The target is the methylated-DNA--[protein]-cysteine S-methyltransferase of an Actinomycetes bacterium.

Target sequence: MLGIGECPWRRRHPTRTGHGARTEQLTVASSLTWAIVTTPLGRFAIGGTEVAITTVLLPHEVSESDLDTDPSHLVGDAARQLDEFVTGTRRTFDLALSSEGTVFQEAVWQSLSMIDYGEIRSYGWVGDQVGSPKGPRAVGQALGKNPIPIFRPCHRVVGASGLGGYGGGLALKRALLELEGVDARYL

Starting minibinder: MIIESYDEETYKRIYRKIYNLTIADYKATGDEEKFKEGFKFADLFQKAFRNDKEKAQKTLEAFYKFIQ

In silico complex, binder last:
């Protein structure tokens, strides 16, 4: 890991340009609703339609003034599951998820569901699953654009010589790994 | 195909199979719409496996008809 704070990659939201641009694109198909989840790791926001969770906002991204706080039952259930996960009483999620990315992005994001709670994998391992040897940088770029972090656990992917990057910052990544019982001292 | 157990090892094995078949089909056909639909089955299976055994079984059966 190089330098204080920033790594070679940062979390990105390909459809997010500020306070709600992504939600406008999704309104054509279904209305989005949101739930705010206050946890010891910060405040998260979960967004979704009536049929799927589409978005998790990490604490630095959350603004209450821009979110509909009357969640659907599905979004409310996801909020409860996130709360249970952060408080240590849930290890797996039973949520309907939906994301919109390139073929490569989707393959990367979907492979994350094969990484168990409390386990880590390398960027190379992810590249092997998707069957494209584009290397760790391309995998990292795709992980940084994960629209549904935690539920698709990009925090479980680490570099050969350190944590790598994380859209919510390395302090949050380390806290998530430690919550899961990963000894992050070796990363 | 019948799901014989509902433990985490069985979940992982089946999820990996859905994933691998979806990837393999895309490599053979280049069909992006079908690729995305295959992953919708993966997400549906993940949701159902731990919550609704009948739906998990039906999702898996539907996936195999879809991917063939």
């Amino acid at each position: 890991m190089l330098g204080i704070g920033e790594c070679p990659w940062r979390r990105r939201h390909p459809t997010r340009t500020g306070h709600g641009a992504r939600t406008e694109q999704l309104t054509v198909a279904s209305s989005l609703t949101w739930a705010i989840v206050t946890t010891p790791l910060g405040r998260f926001a979960i967004g979704g339609t009536e049929v799927a969770i589409t978005t998790v906002l990490l604490p630095h991204e959350v603004s209450e003034s821009d979110l509909d706080t009357d969640p659907s039952h599905l979004v409310g259930d996801a909020a409860r599951q996130l709360d249970e996960f952060v408080t240590g009483t849930r290890r797996t999620f039973d949520l309907a998820l939906s994301s919109e990315g390139t073929v490569f992005q989707e393959a990367v994001w979907q492979s994350l569901s094969m990484i168990d709670y409390g386990e880590i994998r390398s960027y190379g391992w992810v590249g092997d699953q998707v069957g494209s040897p584009k290397g760790p940088r391309a995998v990292g770029q795709a992980l940084g654009k994960n629209p549904i972090p935690i539920f698709r656990p990009c925090h479980r992917v680490v570099g050969a010589s350190g944590l790598g990057g994380y859209g919510g910052g390395l302090a949050l990544k380390r806290a998530l790994l430690e919550l899961e019982g990963v000894d992050a001292r070796y990363l | 195909m019948i799901i014989e157990s509902y433990d985490e090892e069985t979940y992982k094995r089946i999820y990996r199979k859905i994933y691998n078949l979806t990837i393999a089909d895309y490599k053979a056909t280049g069909d992006e719409e079908k690729f995305k639909e295959g992953f919708k089955f993966a997400d549906l299976f993940q949701k159902a496996f731990r919550n609704d055994k009948e739906k998990a079984q039906k999702t898996l059966e539907a996936f195999y008809k879809f991917i063939q």

Every structure and binding effect below is a model's prediction, presumably a reasonable guess, and none was measured.

## Variant 1: N51->K

Swapping N51->K made predicted affinity fall sharply. The binder's N51 sat in a loop and only grazed target D94. A lysine might seem a natural partner for that aspartate, yet the model could no longer place the binder reliably. So faint an original contact does not explain the loss.

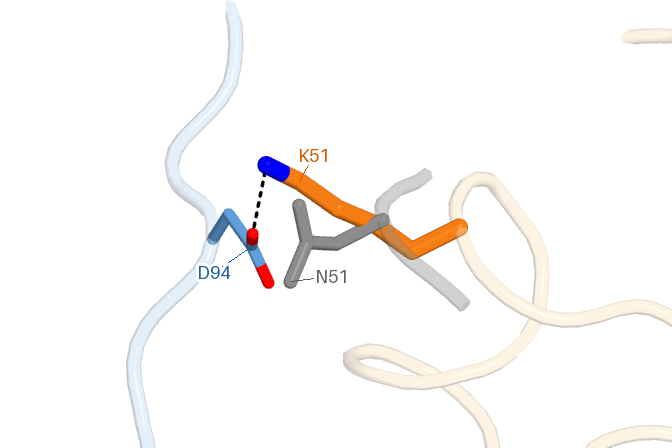
N51->K beside target D94, with the old side chain in gray, the new one in orange and target residues in blue. Dashes in these pictures mark polar contacts in a single prediction; the text follows the consensus of the predictions, so the two can differ.

## Variant 2: K36->I

With K36->I, the design came out far behind in the prediction. K36, on the binder's second helix, had brushed target G101, and the variant had no dependable binding position. A flexible, charged side chain may suit this spot beside a target loop better than a branched, greasy one.

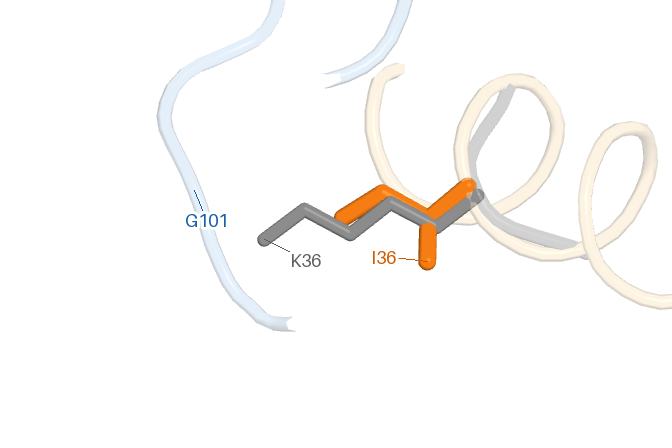
K36->I near target G101, with the variant overlaid on the earlier design's pose.

## Variant 3: R16->M and Y26->E

The modelled interface deteriorated badly under R16->M and Y26->E. On the binder's first helix, R16 had rested against target M114 and hydrogen-bonded to Q129, while Y26 covered target V103. The swaps removed the arginine's polar tip and put a charge where a ring had met a hydrophobic residue. Either could have left the docking as uncertain as it was.

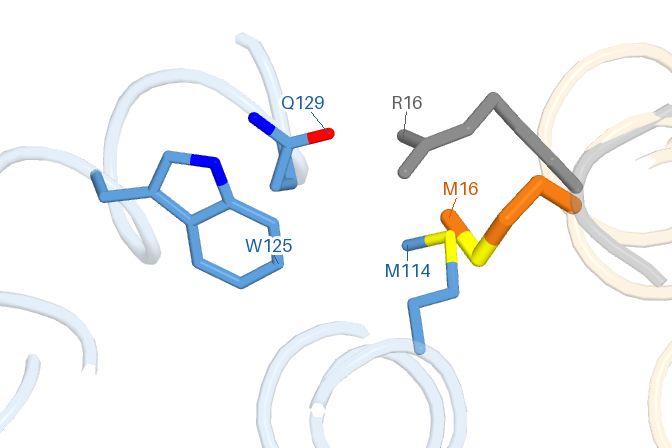
R16->M with target M114, W125 and Q129, superimposed on the earlier pose.

## Variant 4: E32->K and F39->Y

Together, E32->K and F39->Y brought a steep drop in predicted affinity. Both sat on the binder's second helix, E32 against target V103 and F39 across target E106, A107 and Q110. One swap reversed a charge and the other added a hydroxyl. The model found no convincing arrangement, and this variant alone could not separate their effects.

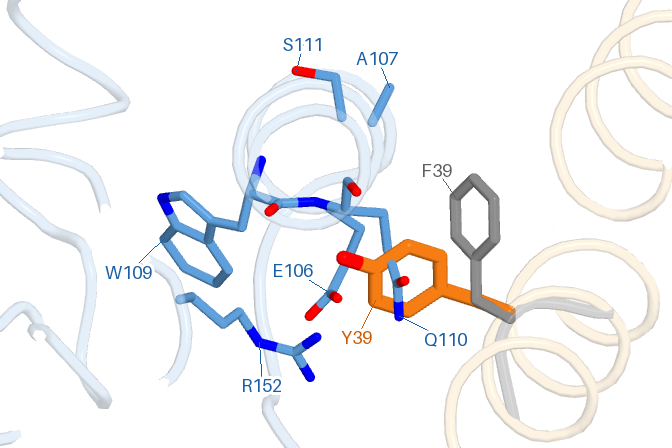
F39->Y near target E106, A107 and Q110, with the variant laid over the earlier pose.

## Variant 5: A42->H and D43->F

The pair A42->H and D43->F finished far behind the running best in the prediction. The binder's A42 had just reached target Q110. D43 had done more, touching target L97, hydrogen-bonding to Q110 and forming a salt bridge with R152. Two bulky rings may have crowded this partly polar patch, though with the binder's placement now unclear, neither can be singled out.

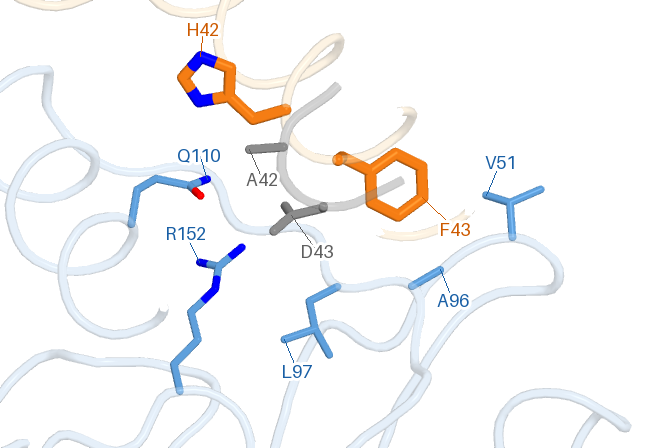
D43->F and A42->H among target A96, L97, Q110 and R152.

## Variant 6: F35->K

Predicted affinity fell a long way with F35->K. The binder's F35, on the second helix, had lain against target V103 and A107, and the lysine variant did not settle into a clear complex. Those hydrophobic side chains offer a charged amine nothing to pair with, so burying one beside them was probably costly.

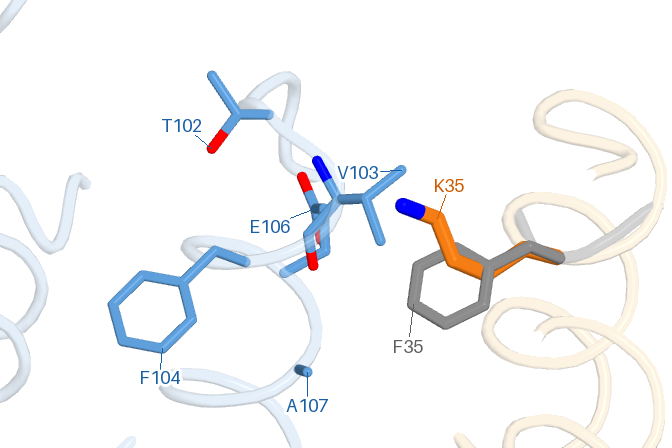
F35->K near target V103 and A107, shown on the earlier design's pose.

## Variant 7: F39->Y

On its own, F39->Y made the modelled interface deteriorate severely. The binder's phenylalanine had pressed against target E106, A107 and Q110, and one added hydroxyl left the docking in doubt. The ring may fit too snugly to accept an extra polar atom. This swap could have accounted for variant 4, leaving the effect of E32->K unknown.

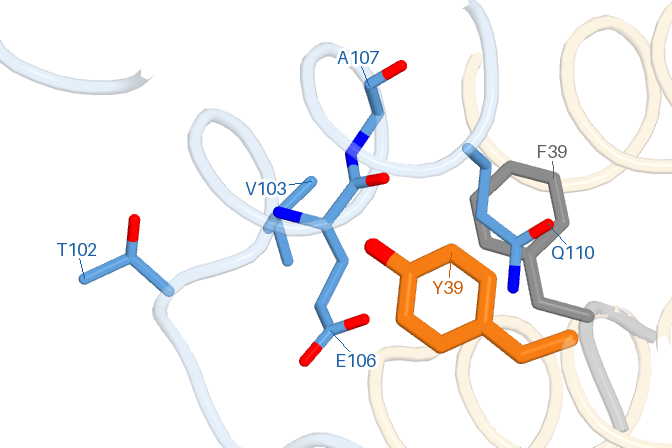
F39->Y facing target E106, A107 and Q110, overlaid on the earlier pose.

## Variant 8: R16->I

R16->I put the design well behind in the prediction, by a large margin. The binder's arginine had lain along target M114 and reached Q129, whereas the isoleucine variant could not be positioned with any certainty. Isoleucine branches close to the backbone and may fit poorly where a slender, polar-tipped side chain had been.

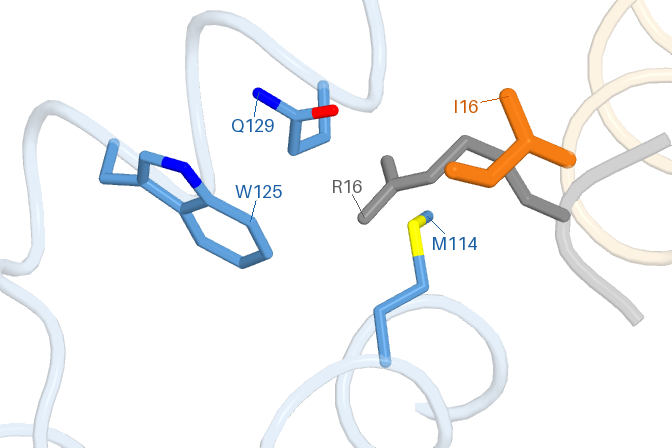
R16->I beside target M114, W125 and Q129.

## Variant 9: F39->W and R50->M

Combining F39->W with R50->M lowered predicted affinity drastically, and no trustworthy complex emerged. Tryptophan brought a larger ring to the binder's contact with target E106, A107 and Q110. In the binder's loop, methionine could not reproduce R50's hydrogen bonds to target T92 and the backbone of F93. Crowding at position 39 would fit the tyrosine result, but either swap may have contributed.

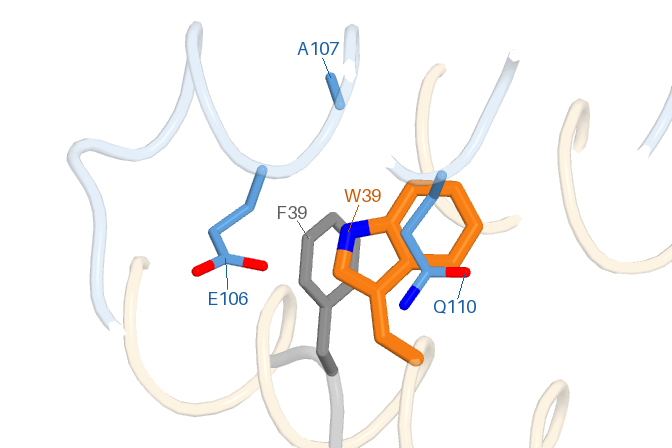
F39->W against target E106, A107 and Q110.

## Variant 10: R16->Q and F39->S

After R16->Q and F39->S, the modelled interface was far poorer. Glutamine shortened the binder's reach toward target M114 and Q129, while serine removed the ring covering target A107 and its neighbours. The binder lost its well-defined position, plausibly for want of that hydrophobic cover, although the swaps were not tested separately. The starting design remained the running best.

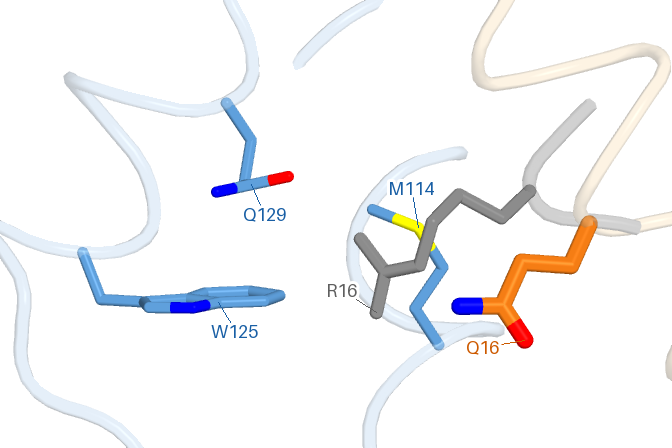
R16->Q near target M114, W125 and Q129.

## Variant 11: K27->L

Predicted affinity rose with K27->L. On the binder's first helix, K27 had only skimmed target V130 and G131. Leucine instead nestled against target W9, and pairing a hydrophobic side chain with that aromatic ring probably helped. The gain came even though binder E8 now lay near the similarly charged target D116. This variant became the running best.

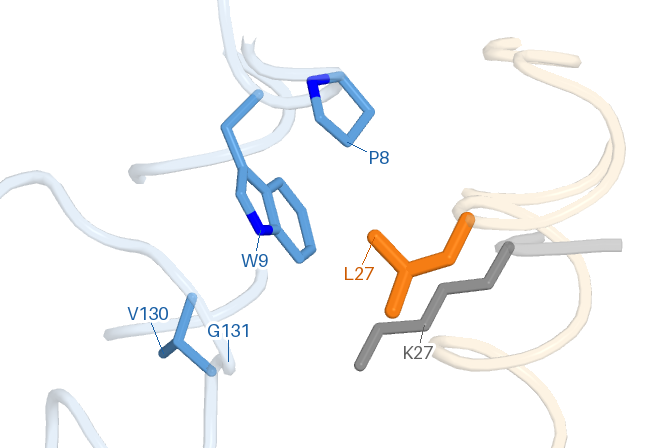
K27->L with target P8, W9, V130 and G131.

## Variant 12: Y15->M and Y19->F

Y15->M with Y19->F came out far behind the running best in the prediction. On the binder's first helix, Y15 had hydrogen-bonded to both the side chain and backbone of target Q110 while leaning on S113 and M114. Y19 had hydrogen-bonded to the backbone of target A107 and touched A107, Q110, S111, M114 and Q129. With both hydroxyls and one ring gone, the model gave no reliable docking, and the pair could not show which loss mattered.

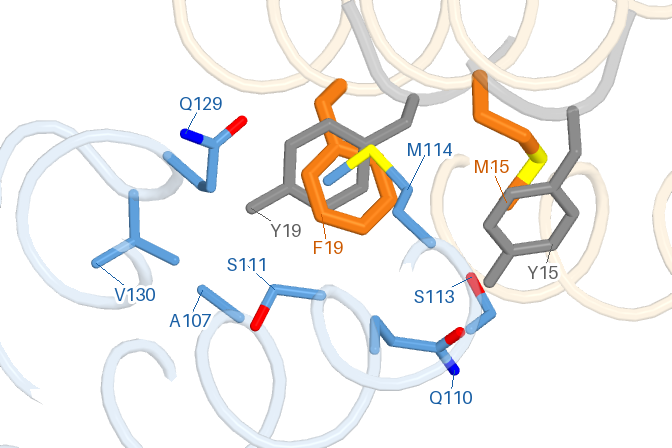
Y19->F and Y15->M around target A107, Q110, S113 and M114.

## Variant 13: Y19->F and K47->A

The modelled interface improved greatly with Y19->F and K47->A. The binder's F19 gave up the hydrogen bond to target A107, but kept its contacts with Q110, S111, M114 and Q129 and added V130. On the second helix, K47 had touched target D94 and L95 and hydrogen-bonded to the D94 backbone. The smaller A47 lay against target L95 and A96.

Elsewhere, binder K36 gained a hydrogen bond to the backbone of target G101, binder Q46 lost one to target S113, and the like-charge encounter between binder E8 and target D116 disappeared. Closer hydrophobic contact may explain the gain, but neither swap can take sole credit. Since F19 was acceptable here, Y15->M became the likelier problem in variant 12. Both new swaps were carried into the running best.

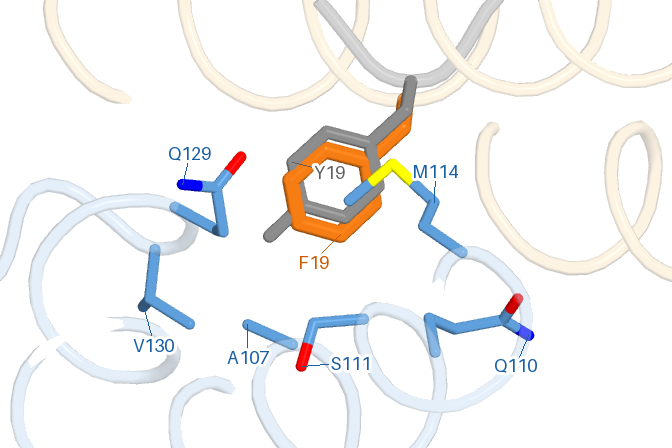
Y19->F among target A107, Q110, S111, M114, Q129 and V130.

## Variant 14: D43->S and N51->T

D43->S and N51->T left predicted affinity about level. The binder's S43 traded the aspartate's links to target Q110 and R152 for a hydrogen bond to the L97 backbone, and T51 made fuller contact with target D94. The binder also shifted, restoring its Q46 bond to target S113 and losing the bond from its F39 backbone to Q110. Gains and losses may have cancelled, so the salt bridge looked replaceable in this setting. Neither swap was kept.

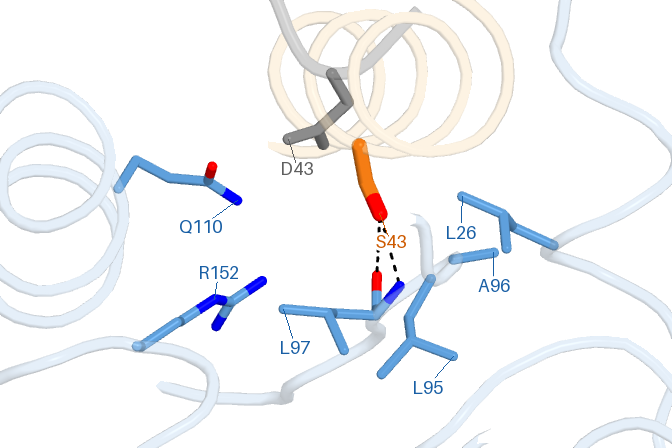
D43->S near target L97, Q110 and R152.

## Variant 15: R16->E and Q46->N

The prediction hardly moved with R16->E and Q46->N. The binder's E16 still lay against target M114 but lacked the hydrogen bond to Q129. N46, like the glutamine before it, only skirted the target loop from F93 to L95, and binder K12 came close to the like charge of target R121. Arginine was therefore not essential at position 16 in this design. Glutamate's unbranched stem may fit better than isoleucine, or the swaps accepted since then may have made the interface more forgiving. The running best stood.

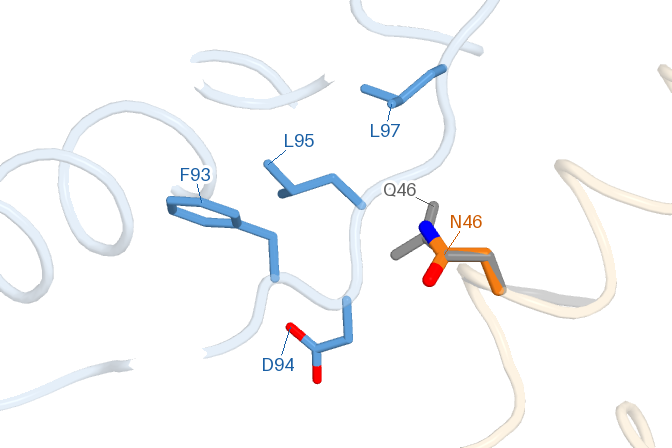
Q46->N beside target F93, D94, L95 and L97.

## Variant 16: A48->L

With A48->L, the modelled interface was essentially unchanged. Neither side chain at this position on the binder's second helix made lasting contact with the target, so the extra hydrophobic bulk apparently had nothing there to cover. The swap was not carried forward.

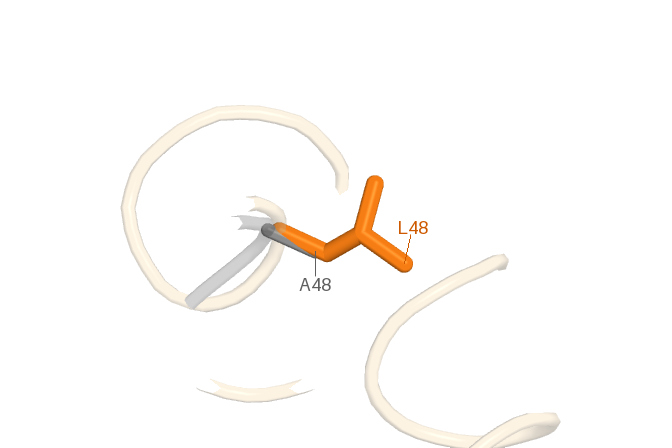
A48->L, with no target residue close enough to draw.

## Variant 17: E4->K

E4->K came out roughly even with the running best in the prediction. This loop residue near the binder's N-terminus had no consistent target partner with either charge, which probably explains why the reversal mattered so little. E4 stayed.

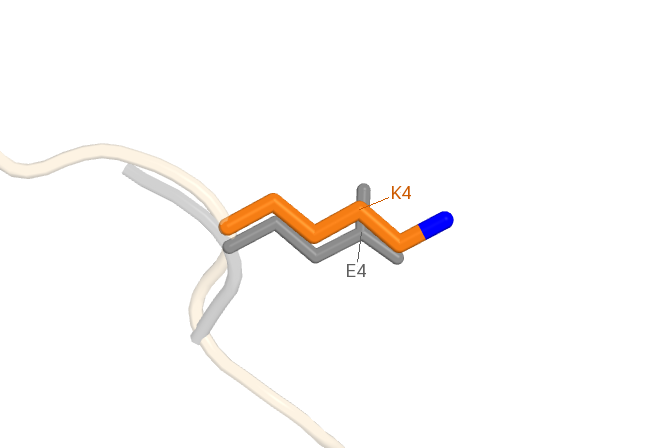
E4->K, with no target residue near enough to be shown.

## Variant 18: F35->A

F35->A raised predicted affinity. The binder's F35 had touched target W9, V103 and A107, whereas alanine reached only V103. However, binder F19 now met target A107 and binder K36 lay against target T102, while binder R50 lost its packing contact with target T92. Removing the ring may have let the neighbouring residues settle closer. Unlike lysine in variant 6, alanine did so without bringing a charge to the hydrophobic patch. The swap was kept.

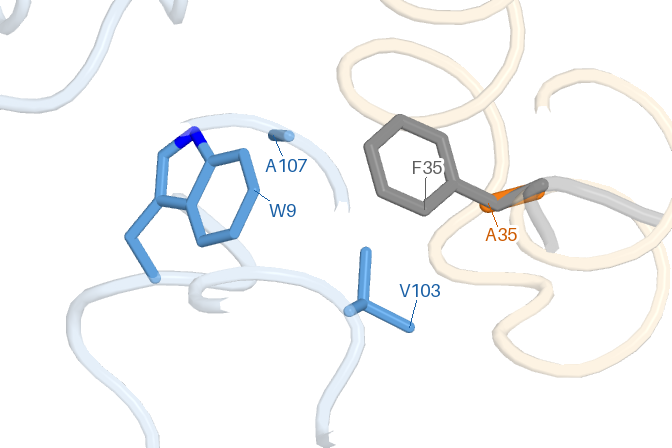
F35->A with target W9, V103 and A107.

## The resulting design

Variant 18 was the best overall, carrying Y19->F, K27->L, F35->A and K47->A. It came out far ahead of the starting design in the prediction, with a confidently modelled interface.

Final sequence: MIIESYDEETYKRIYRKIFNLTIADYLATGDEEKAKEGFKFADLFQAAFRNDKEKAQKTLEAFYKFIQ

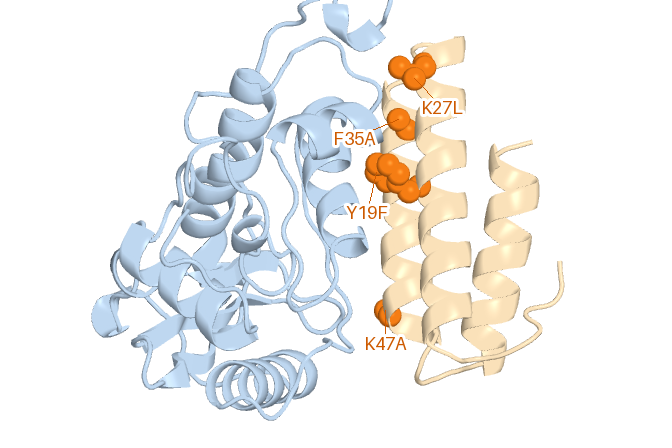
The final complex, with the target in pale blue, the binder in pale orange and the side chains that differ from the start as orange spheres.

## What this target wants from a binder

The predictions favor aromatic side chains along the target helix from V103 to M114. Binder Y15 supplied hydrogen bonds to target Q110, F19 covered the stretch from A107 to M114, and F39 lay across E106, A107 and Q110. Position 39 looked especially particular, since even tyrosine was strongly disfavored. Around this core, the models favor alanine at binder position 35 and leucine at 27, although the leucine's contact with target W9 was not among the final design's main ones. Alanine at 47 was favored in combination with F19.

Polar contacts framed the modelled interface: binder K12 with target D116, R16 with Q129, K36 with the G101 backbone, and D43 with Q110 and R152. Binder positions 16 and 43 each accepted another polar residue as part of a paired swap, while swaps at 4 and 48, away from the target, made little difference.

The predictions argue against lysine at binder position 35 or 51 and isoleucine at 16 or 36. More tentatively, they disfavor losing Y15 or putting bulky rings at both 42 and 43.